The binding site on this target poses a mixed chemical problem. One part is the exposed edge of a strand, whose backbone can pair with a binder's backbone. Beside it runs a helix that sets greasy side chains among charged and polar ones, and loops lie at the margins. A binder has to offer hydrogen bonds, hydrophobic surface and suitable charge, each in the right place. The target is UPF0102 protein CVV03_03100, from Bacillota, and the binder is an antibody Fv with a heavy and a light chain. Structures and binding changes alike come from computation; none of them has been observed in an experiment.

Target sequence: MAISVVFNLNNRFNNRELGALGENLVISILKEKGCAILRQNFRSRYGEIDIVAKDRGSIVFIEVKTRKSTRYGTPEEAVDLRKQKQLRLMALHYLSKHFTPSAGYRFDVYSILLNKDNQPESIKVLENCF

Starting binder, heavy and light chains: VH: QVQLQQSDAELVKPGASVKISCKASGYNFDIRYIHWVKQKPEQGLEWIGYIDLDDGRTKYNEKFKGKATLTADKSSSTAYMQLNSLTSEDSAVYFCKMLVPGYWGQGTTLTVSS VL: DIVMTQSQKFMSTSLGNRVSVTCKASQNIGNFLAWFQQKPGQSPKTLIYSASQRHSGVPDRFTGSGSGTDFTLTINNVQSEDLAEYFCQQENSPPFTFGGGTKLEIK

In silico complex, binder last:
């Protein structure tokens, strides 16, 4: 009972820490690529977008999926349809406040697998994936 | 584990050119930038530029445009730096590295001597 | 270009002491700052990334702090193997510039 509760809290704390590490890694990659970082953890009534960046003429809405290396393999890469709809509403909301509706945009997913020392073991990029 | 293995030390004459290699292994990354850094004795480190191993895109420090040319072979995961019109000012240890995460090659010593 | 300044070129200390190596950026670089250790005749070794995150295998007596323009590498309980030169590098935007280095002597 007590071990279960402590384990659950440590998982949430560890997941937040892992998410932050993964997001910081992706921001570093985007900076190498020459992208401008417009927002981190952008929130609205529709939810949250992990990173909003500008890549040349396009606004890029980025979901970061981060997980520790385990015997179970790589992180899930798919974004389900409900989440896709949520992200599209978030993007429309952002664009209407900051850009014209005709601005070029896309959605990218970064899937990050960290080893036991919190170093990236796998980095997968799904550009323009919905 | 990520490893960056560089080619052996070079001794060359002024006016020649040299091509230094950096083979990357031990990772599963869709985006792979290899950076090059120059270190002269008793001097600091200078960033030369980078190359994307997958699409060959480069970025150069303006100071090294015309001196250094970066190329890559995607199939062998190898980056190359060619240095042209060598002078004694080009004598240095040259490192390849990944910026994030910060993995370094072992260095390649270039000696330009008549 | 972002100029990275390490104002102390040389530092001397005794075993067991605490030392602080500083690095100042000419403009705000957020937390995109790394620290490296280079021993004589060797390639640099990454100690800290993202200003405060220890790289794999780095002892916890090495800590990084700061953000924006002012950064510090702190070495607690200095050991004989810490005899090295320490460099910072900004990772915010190209050209990805380095500090001039700080040589730490033990004795």
């Amino acid at each position: 009972m007590a071990i279960s509760v402590v384990f659950n809290l440590n998982n949430r704390f560890n997941n937040r820490e892992l998410g932050a590490l993964g997001e910081n890694l992706v921001i570093s990659i985007l900076k190498e690529k020459g992208c401008a970082i417009l927002r981190q953890n952008f929130r609205s009534r529709y939810g949250e977008i992990d990173i909003v960046a500008k890549d040349r003429g396009s606004i890029v809405f980025i979901e970061v999926k981060t997980r520790k290396s385990t015997r179970y393999g790589t992180p899930e890469e798919a974004v389900d349809l409900r989440k896709q709809k949520q992200l599209r509403l978030m993007a429309l909301h952002y664009l209407s406040k900051h850009f014209t509706p005709s601005a070029g945009y896309r959605f990218d997913v970064y899937s990050i697998l960290l080893n036991k020392d919190n170093q990236p073991e796998s980095i997968k990029v799904l550009e323009n994936c919905f | 584990q990520v490893q960056l293995q560089q080619s052996d030390a070079e001794l060359v004459k002024p006016g020649a050119s040299v091509k230094i290699s950096c083979k990357a292994s031990g990772y599963n990354f869709d985006i792979r930038y290899i950076h090059w850094v120059k270190q002269k004795p008793e001097q600091g480190l200078e960033w030369i530029g980078y190359i994307d191993l997958d699409d060959g895109r480069t970025k150069y420090n303006e100071k090294f445009k015309g001196k250094a040319t970066l190329t890559a072979d995607k199939s062998s995961s190898t980056a190359y730096m060619q240095l042209n019109s060598l002078t004694s000012e080009d004598s240095a240890v040259y490192f390849c590295k990944m910026l994030v995460p910060g993995y370094w090659g072992q260095g390649t010593t270039l000696t330009v001597s008549s | 270009d972002i100029v990275m300044t390490q104002s102390q070129k040389f530092m001397s200390t005794s075993l067991g002491n605490r030392v602080s190596v500083t690095c100042k950026a000419s403009q705000n670089i957020g937390n995109f700052l790394a620290w490296f250790q280079q021993k004589p005749g060797q390639s640099p070794k990454t100690l800290i990334y993202s200003a405060s995150q220890r790289h794999s295998g780095v002892p916890d007596r090495f800590t990084g702090s700061g953000s924006g323009t002012d950064f510090t590498l702190t070495i607690n309980n200095v050991q004989s193997e810490d005899l090295a030169e320490y460099f910072c590098q900004q990772e915010n935007s190209p050209p990805f510039t380095f500090g001039g280095g700080t040589k730490l002597e033990i004795k």

Residues are numbered sequentially along each chain. In the starting model, heavy N28 to I31 line up along target strand S122 to V125, while heavy H35 and Y50 hydrogen-bond to target E32. The light chain covers the start of the helix: F32 lies over target I27, S28 and K31, and S50 hydrogen-bonds to target N24. Each design below is compared with the running best, which is at first this starting binder.

## Heavy D30E and Y103H, light S50T

It is the trio of heavy D30E, heavy Y103H and light S50T whose consequences for binding are predicted here: binding worsens, by a large margin. The running best stays as it is. Before the change, heavy D30 pairs backbone to backbone with target I123, and its side chain hydrogen-bonds to the backbone of V125. Light S50 bonds to target N24, and heavy Y103 only grazes Q119. Afterwards the model cannot place the complex with confidence, so there are no new contacts to read. E30 keeps the negative charge but is longer, which may not suit so close a fit; the three substitutions can't be separated.

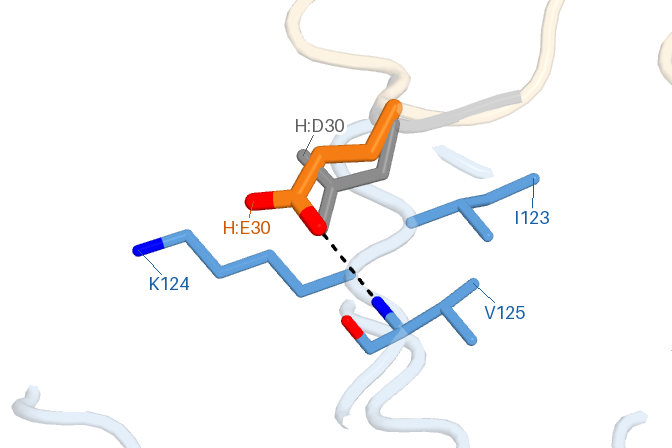
Heavy D30E near target I123, K124 and V125, with the old side chain in gray, the new one in orange and the target's residues in blue. These views use one predicted model apiece and draw its polar contacts as dashes; the description keeps to bonds found in a majority of the models.

## Light F32Y, S50D and R54G

Annotation for the binder: light F32Y, S50D and R54G together make it bind the target far worse, by prediction. The running best is kept. F32 lies against target I27, S28 and K31, S50 hydrogen-bonds to N24, and R54 has slight contact with Q119. With all three replaced, no reliable placement emerges. Y32 adds a polar group to a ring that sits partly on greasy I27, and D50 brings a full charge where a small neutral side chain was. Either could plausibly hurt, but the model doesn't say which does.

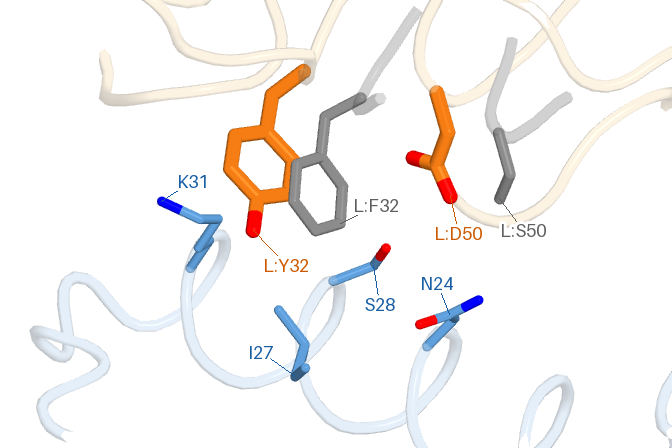
Light F32Y and S50D near target N24, I27, S28 and K31.

## Heavy L99K and P101L, light N31Q

Predicted binding after heavy L99K, heavy P101L and light N31Q is far worse than that of the running best, which carries on unchanged. Heavy L99 rests on target E32, heavy P101 on P120, and light N31 just brushes N24. The new complex has no trustworthy pose. K99 might have been expected to pair with the negative charge of E32, so charge alone doesn't account for the result, and the contacts offer no further explanation.

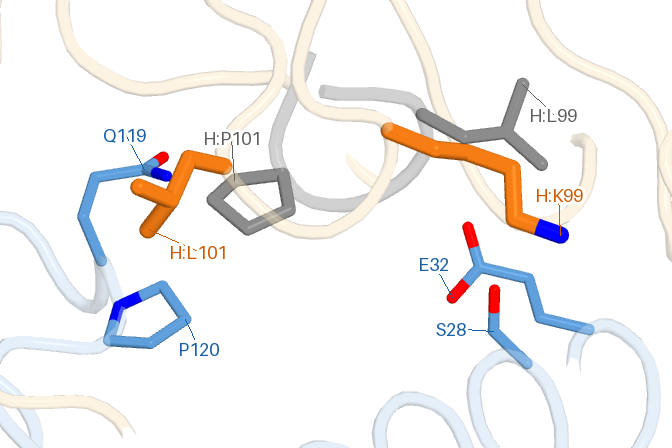
Heavy L99K and P101L near target S28, E32, Q119 and P120.

## Heavy V100Q, light F32Y and P94Y

What happens to predicted binding with heavy V100Q, light F32Y and light P94Y is that it goes down. The running best stays. Here the complex can be modelled. Q100 still touches target L25 and S28, as V100 does. Y32 keeps I27 and K31 but loses S28. Y94, where P94 had no lasting contact, now lies on E32 and hydrogen-bonds to its backbone. That added bond doesn't rescue the design. One possible cost is the polar Q100 against greasy L25, though the substitutions came together.

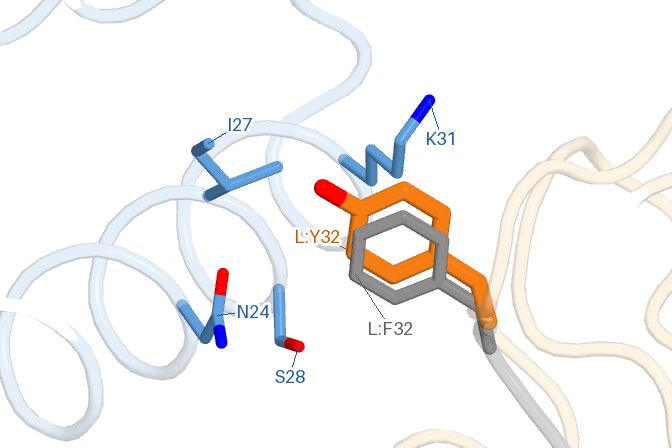
Light F32Y near target N24, I27, S28 and K31.

## Heavy Y33L

Note: heavy Y33L is expected to strengthen the complex with the target, and L33 is carried forward into the new running best. Y33 lies across target E32 and K33; L33 touches only E32. This substitution stands alone, so the predicted gain belongs to it, even though it makes fewer contacts. Perhaps the smaller aliphatic side chain simply fits better than the bulky ring, but the contact list doesn't show this directly.

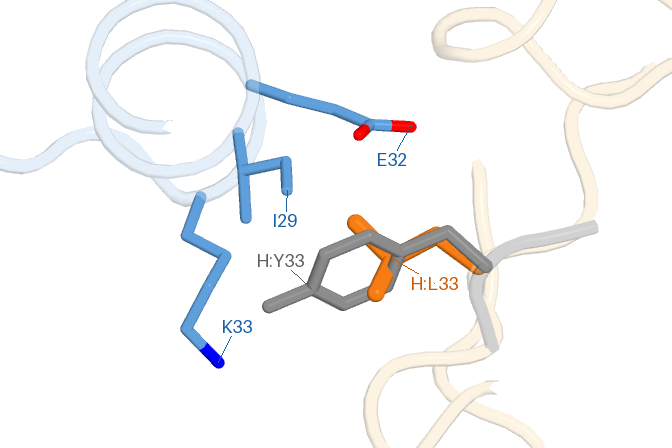
Heavy Y33L near target I29, E32 and K33.

## Heavy Y50D, light F32I and P94E

It is heavy Y50D, light F32I and light P94E whose consequences for binding are predicted here: binding worsens. The running best, with L33, is retained. Heavy Y50 touches target E32 and K33 lightly, and D50 touches nothing steadily. Light I32 only skims I27 and S28, where F32 had lain firmly on both and on K31. E94 loses a slight contact with K31, and light S50 loses its bond to N24. New contacts appear from heavy K59 to the backbone of E32 and from light Y49 to L25. The likeliest inference is that I32 is too small to cover what the aromatic ring covered.

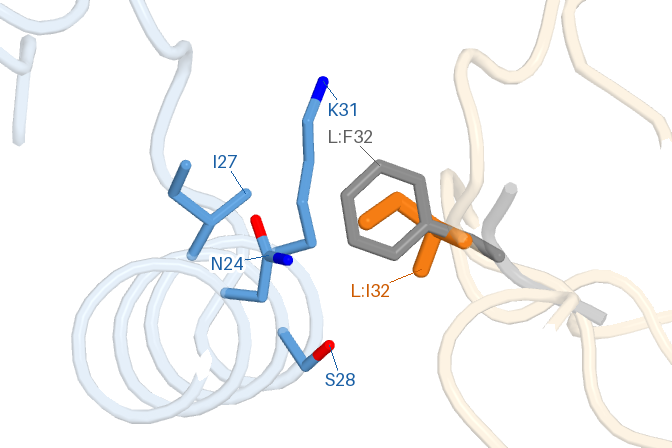
Light F32I near target N24, I27, S28 and K31.

## Heavy F29Y, light F32W and E91L

Annotation for the binder: heavy F29Y, light F32W and light E91L together make it bind the target worse, by prediction, and the running best is unchanged. Y29 keeps the contacts of F29 with target P120, S122 and I123, and its side chain adds a hydrogen bond to the backbone of P120. W32 covers the same three residues as F32, and L91 grazes K31 just as E91 did. Heavy V100 also reaches L25. The only listed loss is the bond from light S50 to N24, which may matter. Otherwise the contacts don't explain the drop.

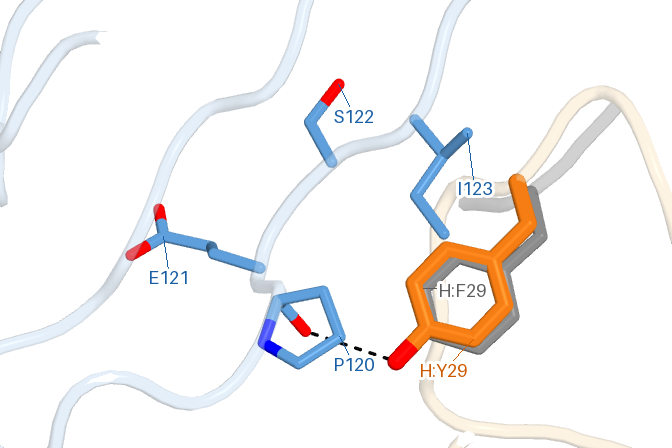
Heavy F29Y near target P120, E121, S122 and I123.

## Heavy D52E, light S50L and F96S

Predicted binding after heavy D52E, light S50L and light F96S is worse than that of the running best, which remains in place. E52 gains a salt bridge with target K33, where D52 had no steady contact, and the backbone of heavy N28 bonds to S122. On the light chain, L50 gives up the hydrogen bond to N24 and lies on N24 and L25 instead, while S96 loses the contact F96 had with E32. The small polar S96 can't replace an aromatic ring's surface, which may outweigh the new salt bridge.

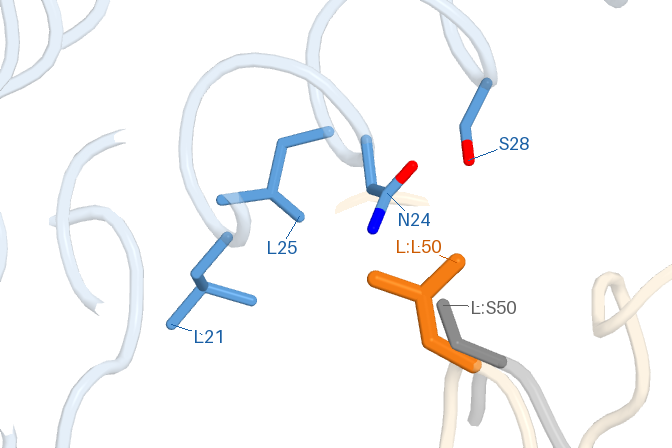
Light S50L near target L21, N24, L25 and S28.

## Heavy F29Y

What happens to predicted binding with heavy F29Y is that it stays put, roughly level with the running best, which keeps F29. Y29 holds on to target P120, S122 and I123 and adds its side-chain hydrogen bond to the P120 backbone. Against that, heavy N28 loses a hydrogen bond to K124, and heavy D30 loses a salt bridge with the same lysine. A polar gain offset by polar losses is a reasonable reading.

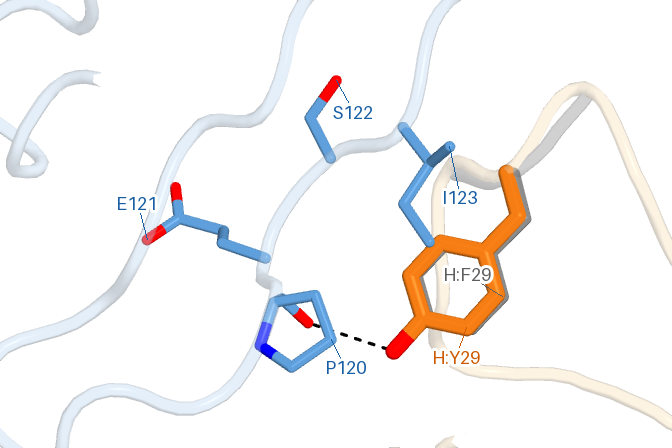
Heavy F29Y near target P120, E121, S122 and I123.

## Heavy V100I, light Q53M and H55F

Note: heavy V100I, light Q53M and light H55F are expected to strengthen the complex with the target. All three are carried forward. Heavy V100 touches target S28, and I100 reaches S28, I29 and E32. Light M53 keeps the contact of Q53 with F7 and adds F13 and L21. F55 stays on Q119 but loses the hydrogen bond H55 made there. More hydrophobic surface over greasy target residues probably helps, though the share of each substitution is unknown.

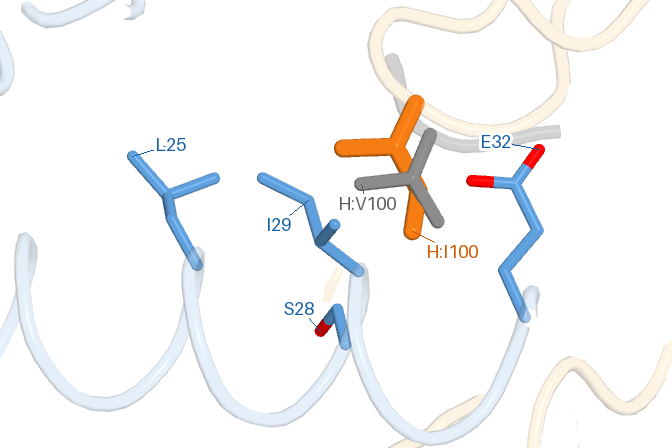
Heavy V100I near target L25, S28, I29 and E32.

## Heavy I100T

It is heavy I100T whose consequences for binding are predicted here: binding holds, at about the level of the running best, which keeps I100. T100 touches only target I29, losing S28 and E32. Since the smaller, more polar side chain costs little in the prediction, those extra contacts of I100 seem to carry little weight by themselves.

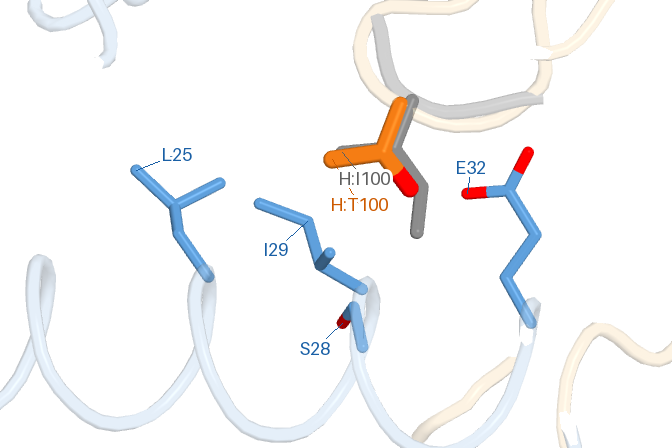
Heavy I100T near target L25, S28, I29 and E32.

## Heavy L33Q, H35R and I100T

Annotation for the binder: heavy L33Q, H35R and I100T together make it bind the target far worse, by prediction. The running best stands. Beforehand, L33 rests on target E32, H35 bonds to E32 and lies against it, and I100 reaches S28, I29 and E32. Afterwards the model has no dependable placement. I100T alone is close to neutral, so suspicion falls on Q33, R35 or the combination. R35 is larger than H35, and its charge opposite to that of E32 evidently doesn't make up for whatever goes wrong.

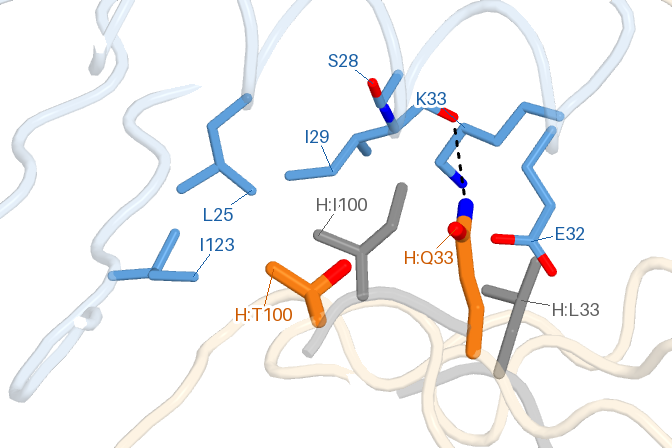
Heavy I100T and L33Q near target L25, S28, I29, E32, K33 and I123.

## Heavy F29Y, light E91H and P94A

Predicted binding after heavy F29Y, light E91H and light P94A is better than that of the running best, so all three are carried forward. Y29 again adds a hydrogen bond to the target's P120 backbone while keeping P120, S122 and I123. H91 brushes S28 as well as K31, and A94 drops the slight contact P94 had with K31. Yet heavy I100 loses I29 and E32, and light Y49 loses a bond to the N118 backbone. F29Y alone was neutral in an earlier background, so it can't be given the credit, and the contacts don't clearly explain the gain.

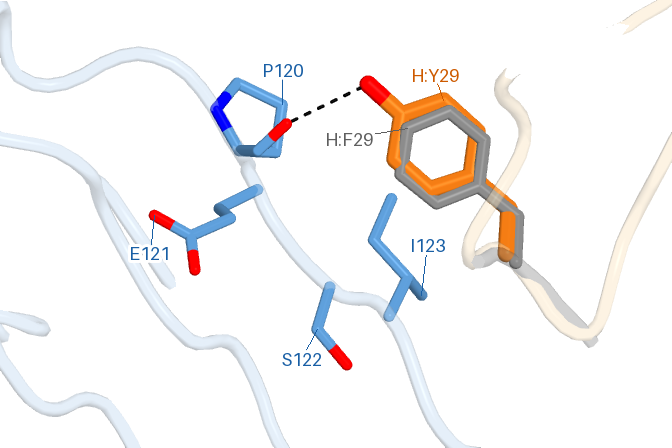
Heavy F29Y near target P120, E121, S122 and I123.

## Heavy N28H, I31Y and H35Y

What happens to predicted binding with heavy N28H, I31Y and H35Y is that it goes down, by a wide margin. The running best is kept. N28 lies on target S122 and pairs through its backbone with I123; I31 sits among I29, K33, Y110 and V125; H35 bonds to E32. None of this can be traced afterwards, because the pose is unreliable. Y31 and Y35 are both bulkier than what they replace, and crowding is a fair suspicion.

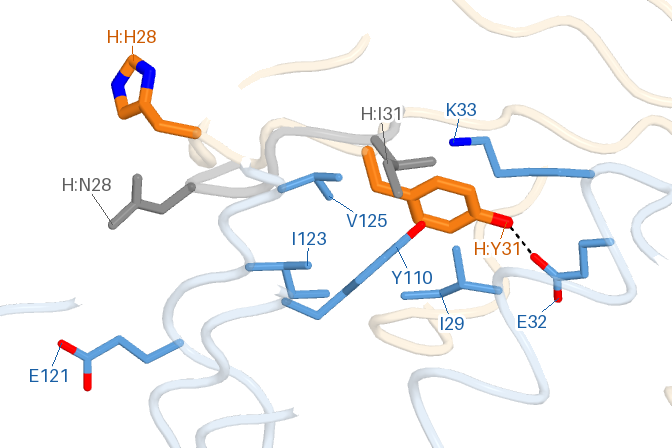
Heavy I31Y and N28H near target I29, E32, K33, Y110, E121, I123 and V125.

## Heavy L99I, light F32T and F96Y

Note: heavy L99I, light F32T and light F96Y are expected to weaken the complex with the target greatly, and the running best stays. I99 only skims target E32, where L99 rested on it. T32 keeps K31 but loses I27 and S28. Y96 stays on E32 and gains a hydrogen bond to its backbone. Light N31 and S50 both lose their bonds to N24. Replacing an aromatic ring with small T32 probably strips away useful surface, though the other substitutions may contribute.

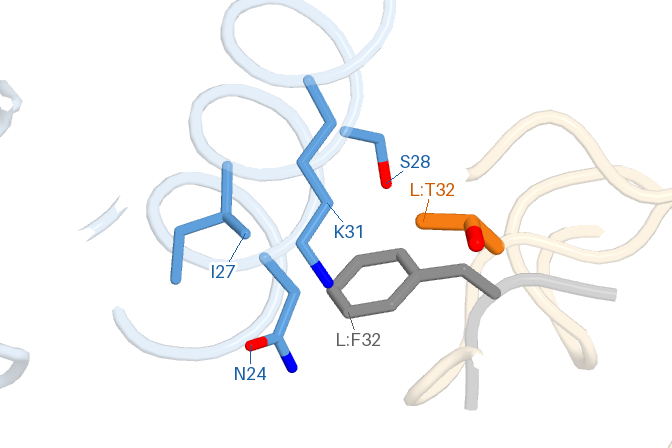
Light F32T near target N24, I27, S28 and K31.

## Heavy D30T and L33I, light N92I

It is heavy D30T, heavy L33I and light N92I whose consequences for binding are predicted here: binding worsens, and by a lot. The running best is unchanged. T30 keeps every listed contact of D30 with target I123, K124 and V125, and I33 stays on E32. I92 lies on K31 but can't make the hydrogen bond of N92. Heavy Y29 loses P120, and I31 loses I29 and K33, despite new bonds from N28 to S122 and a contact from light Y49 to L25. T30 also removes a negative charge beside K124, a plausible part of the cost.

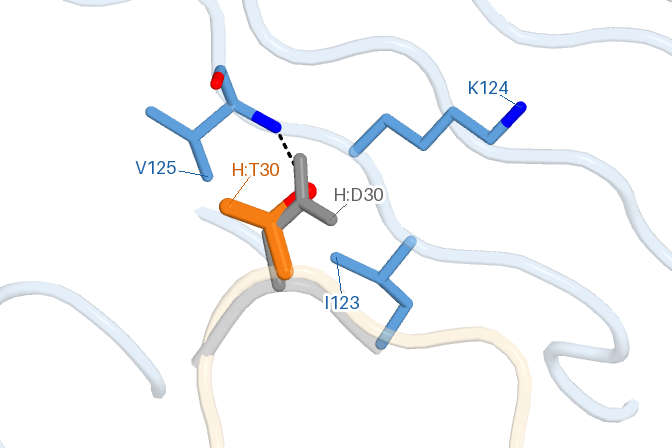
Heavy D30T near target I123, K124 and V125.

## The overall best

The best design is the one that added heavy F29Y, light E91H and light P94A to the earlier gains. It also carries heavy Y33L and V100I and light Q53M and H55F, and is predicted to bind far better than the starting binder.

Final binder, heavy and light chains: VH: QVQLQQSDAELVKPGASVKISCKASGYNYDIRLIHWVKQKPEQGLEWIGYIDLDDGRTKYNEKFKGKATLTADKSSSTAYMQLNSLTSEDSAVYFCKMLIPGYWGQGTTLTVSS VL: DIVMTQSQKFMSTSLGNRVSVTCKASQNIGNFLAWFQQKPGQSPKTLIYSASMRFSGVPDRFTGSGSGTDFTLTINNVQSEDLAEYFCQQHNSAPFTFGGGTKLEIK

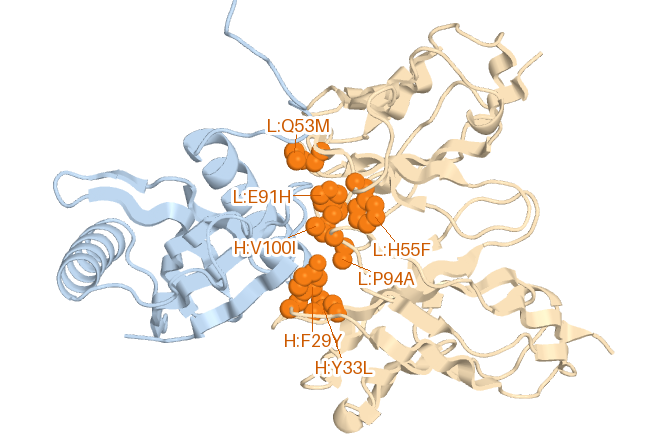
The whole final complex, target in pale blue and binder in pale orange, with the side chains that differ from the start as orange spheres.

## What this target wants from a binder

The predictions favor a heavy chain that runs along target strand S122 to V125. Position 30 wants a short acidic side chain beside K124; E and T there both appear in much weaker designs, though never alone. Position 29 accepts F or Y. Position 31 suits an aliphatic residue, with Y suspect. Around target E32, L at heavy 33 is the clearest lesson, since it beats Y in isolation. H35 and L99 are best left alone, and heavy 100 tolerates I or T.

On the light chain, an aromatic F at 32 looks valuable over I27, S28 and K31: Y, W, I and T all occur in weaker designs, always in company. S50 and N92 supply hydrogen bonds to N24 and K31, and F96 supplies surface against E32. M53 adds greasy contact with F13 and L21 as part of a winning group.

What to avoid, with the same caution, is extra bulk at heavy 31 and 35, a charge at light 50, and small side chains at light 32 or 96. A new salt bridge or hydrogen bond at the edge doesn't reliably repay a loss at these positions.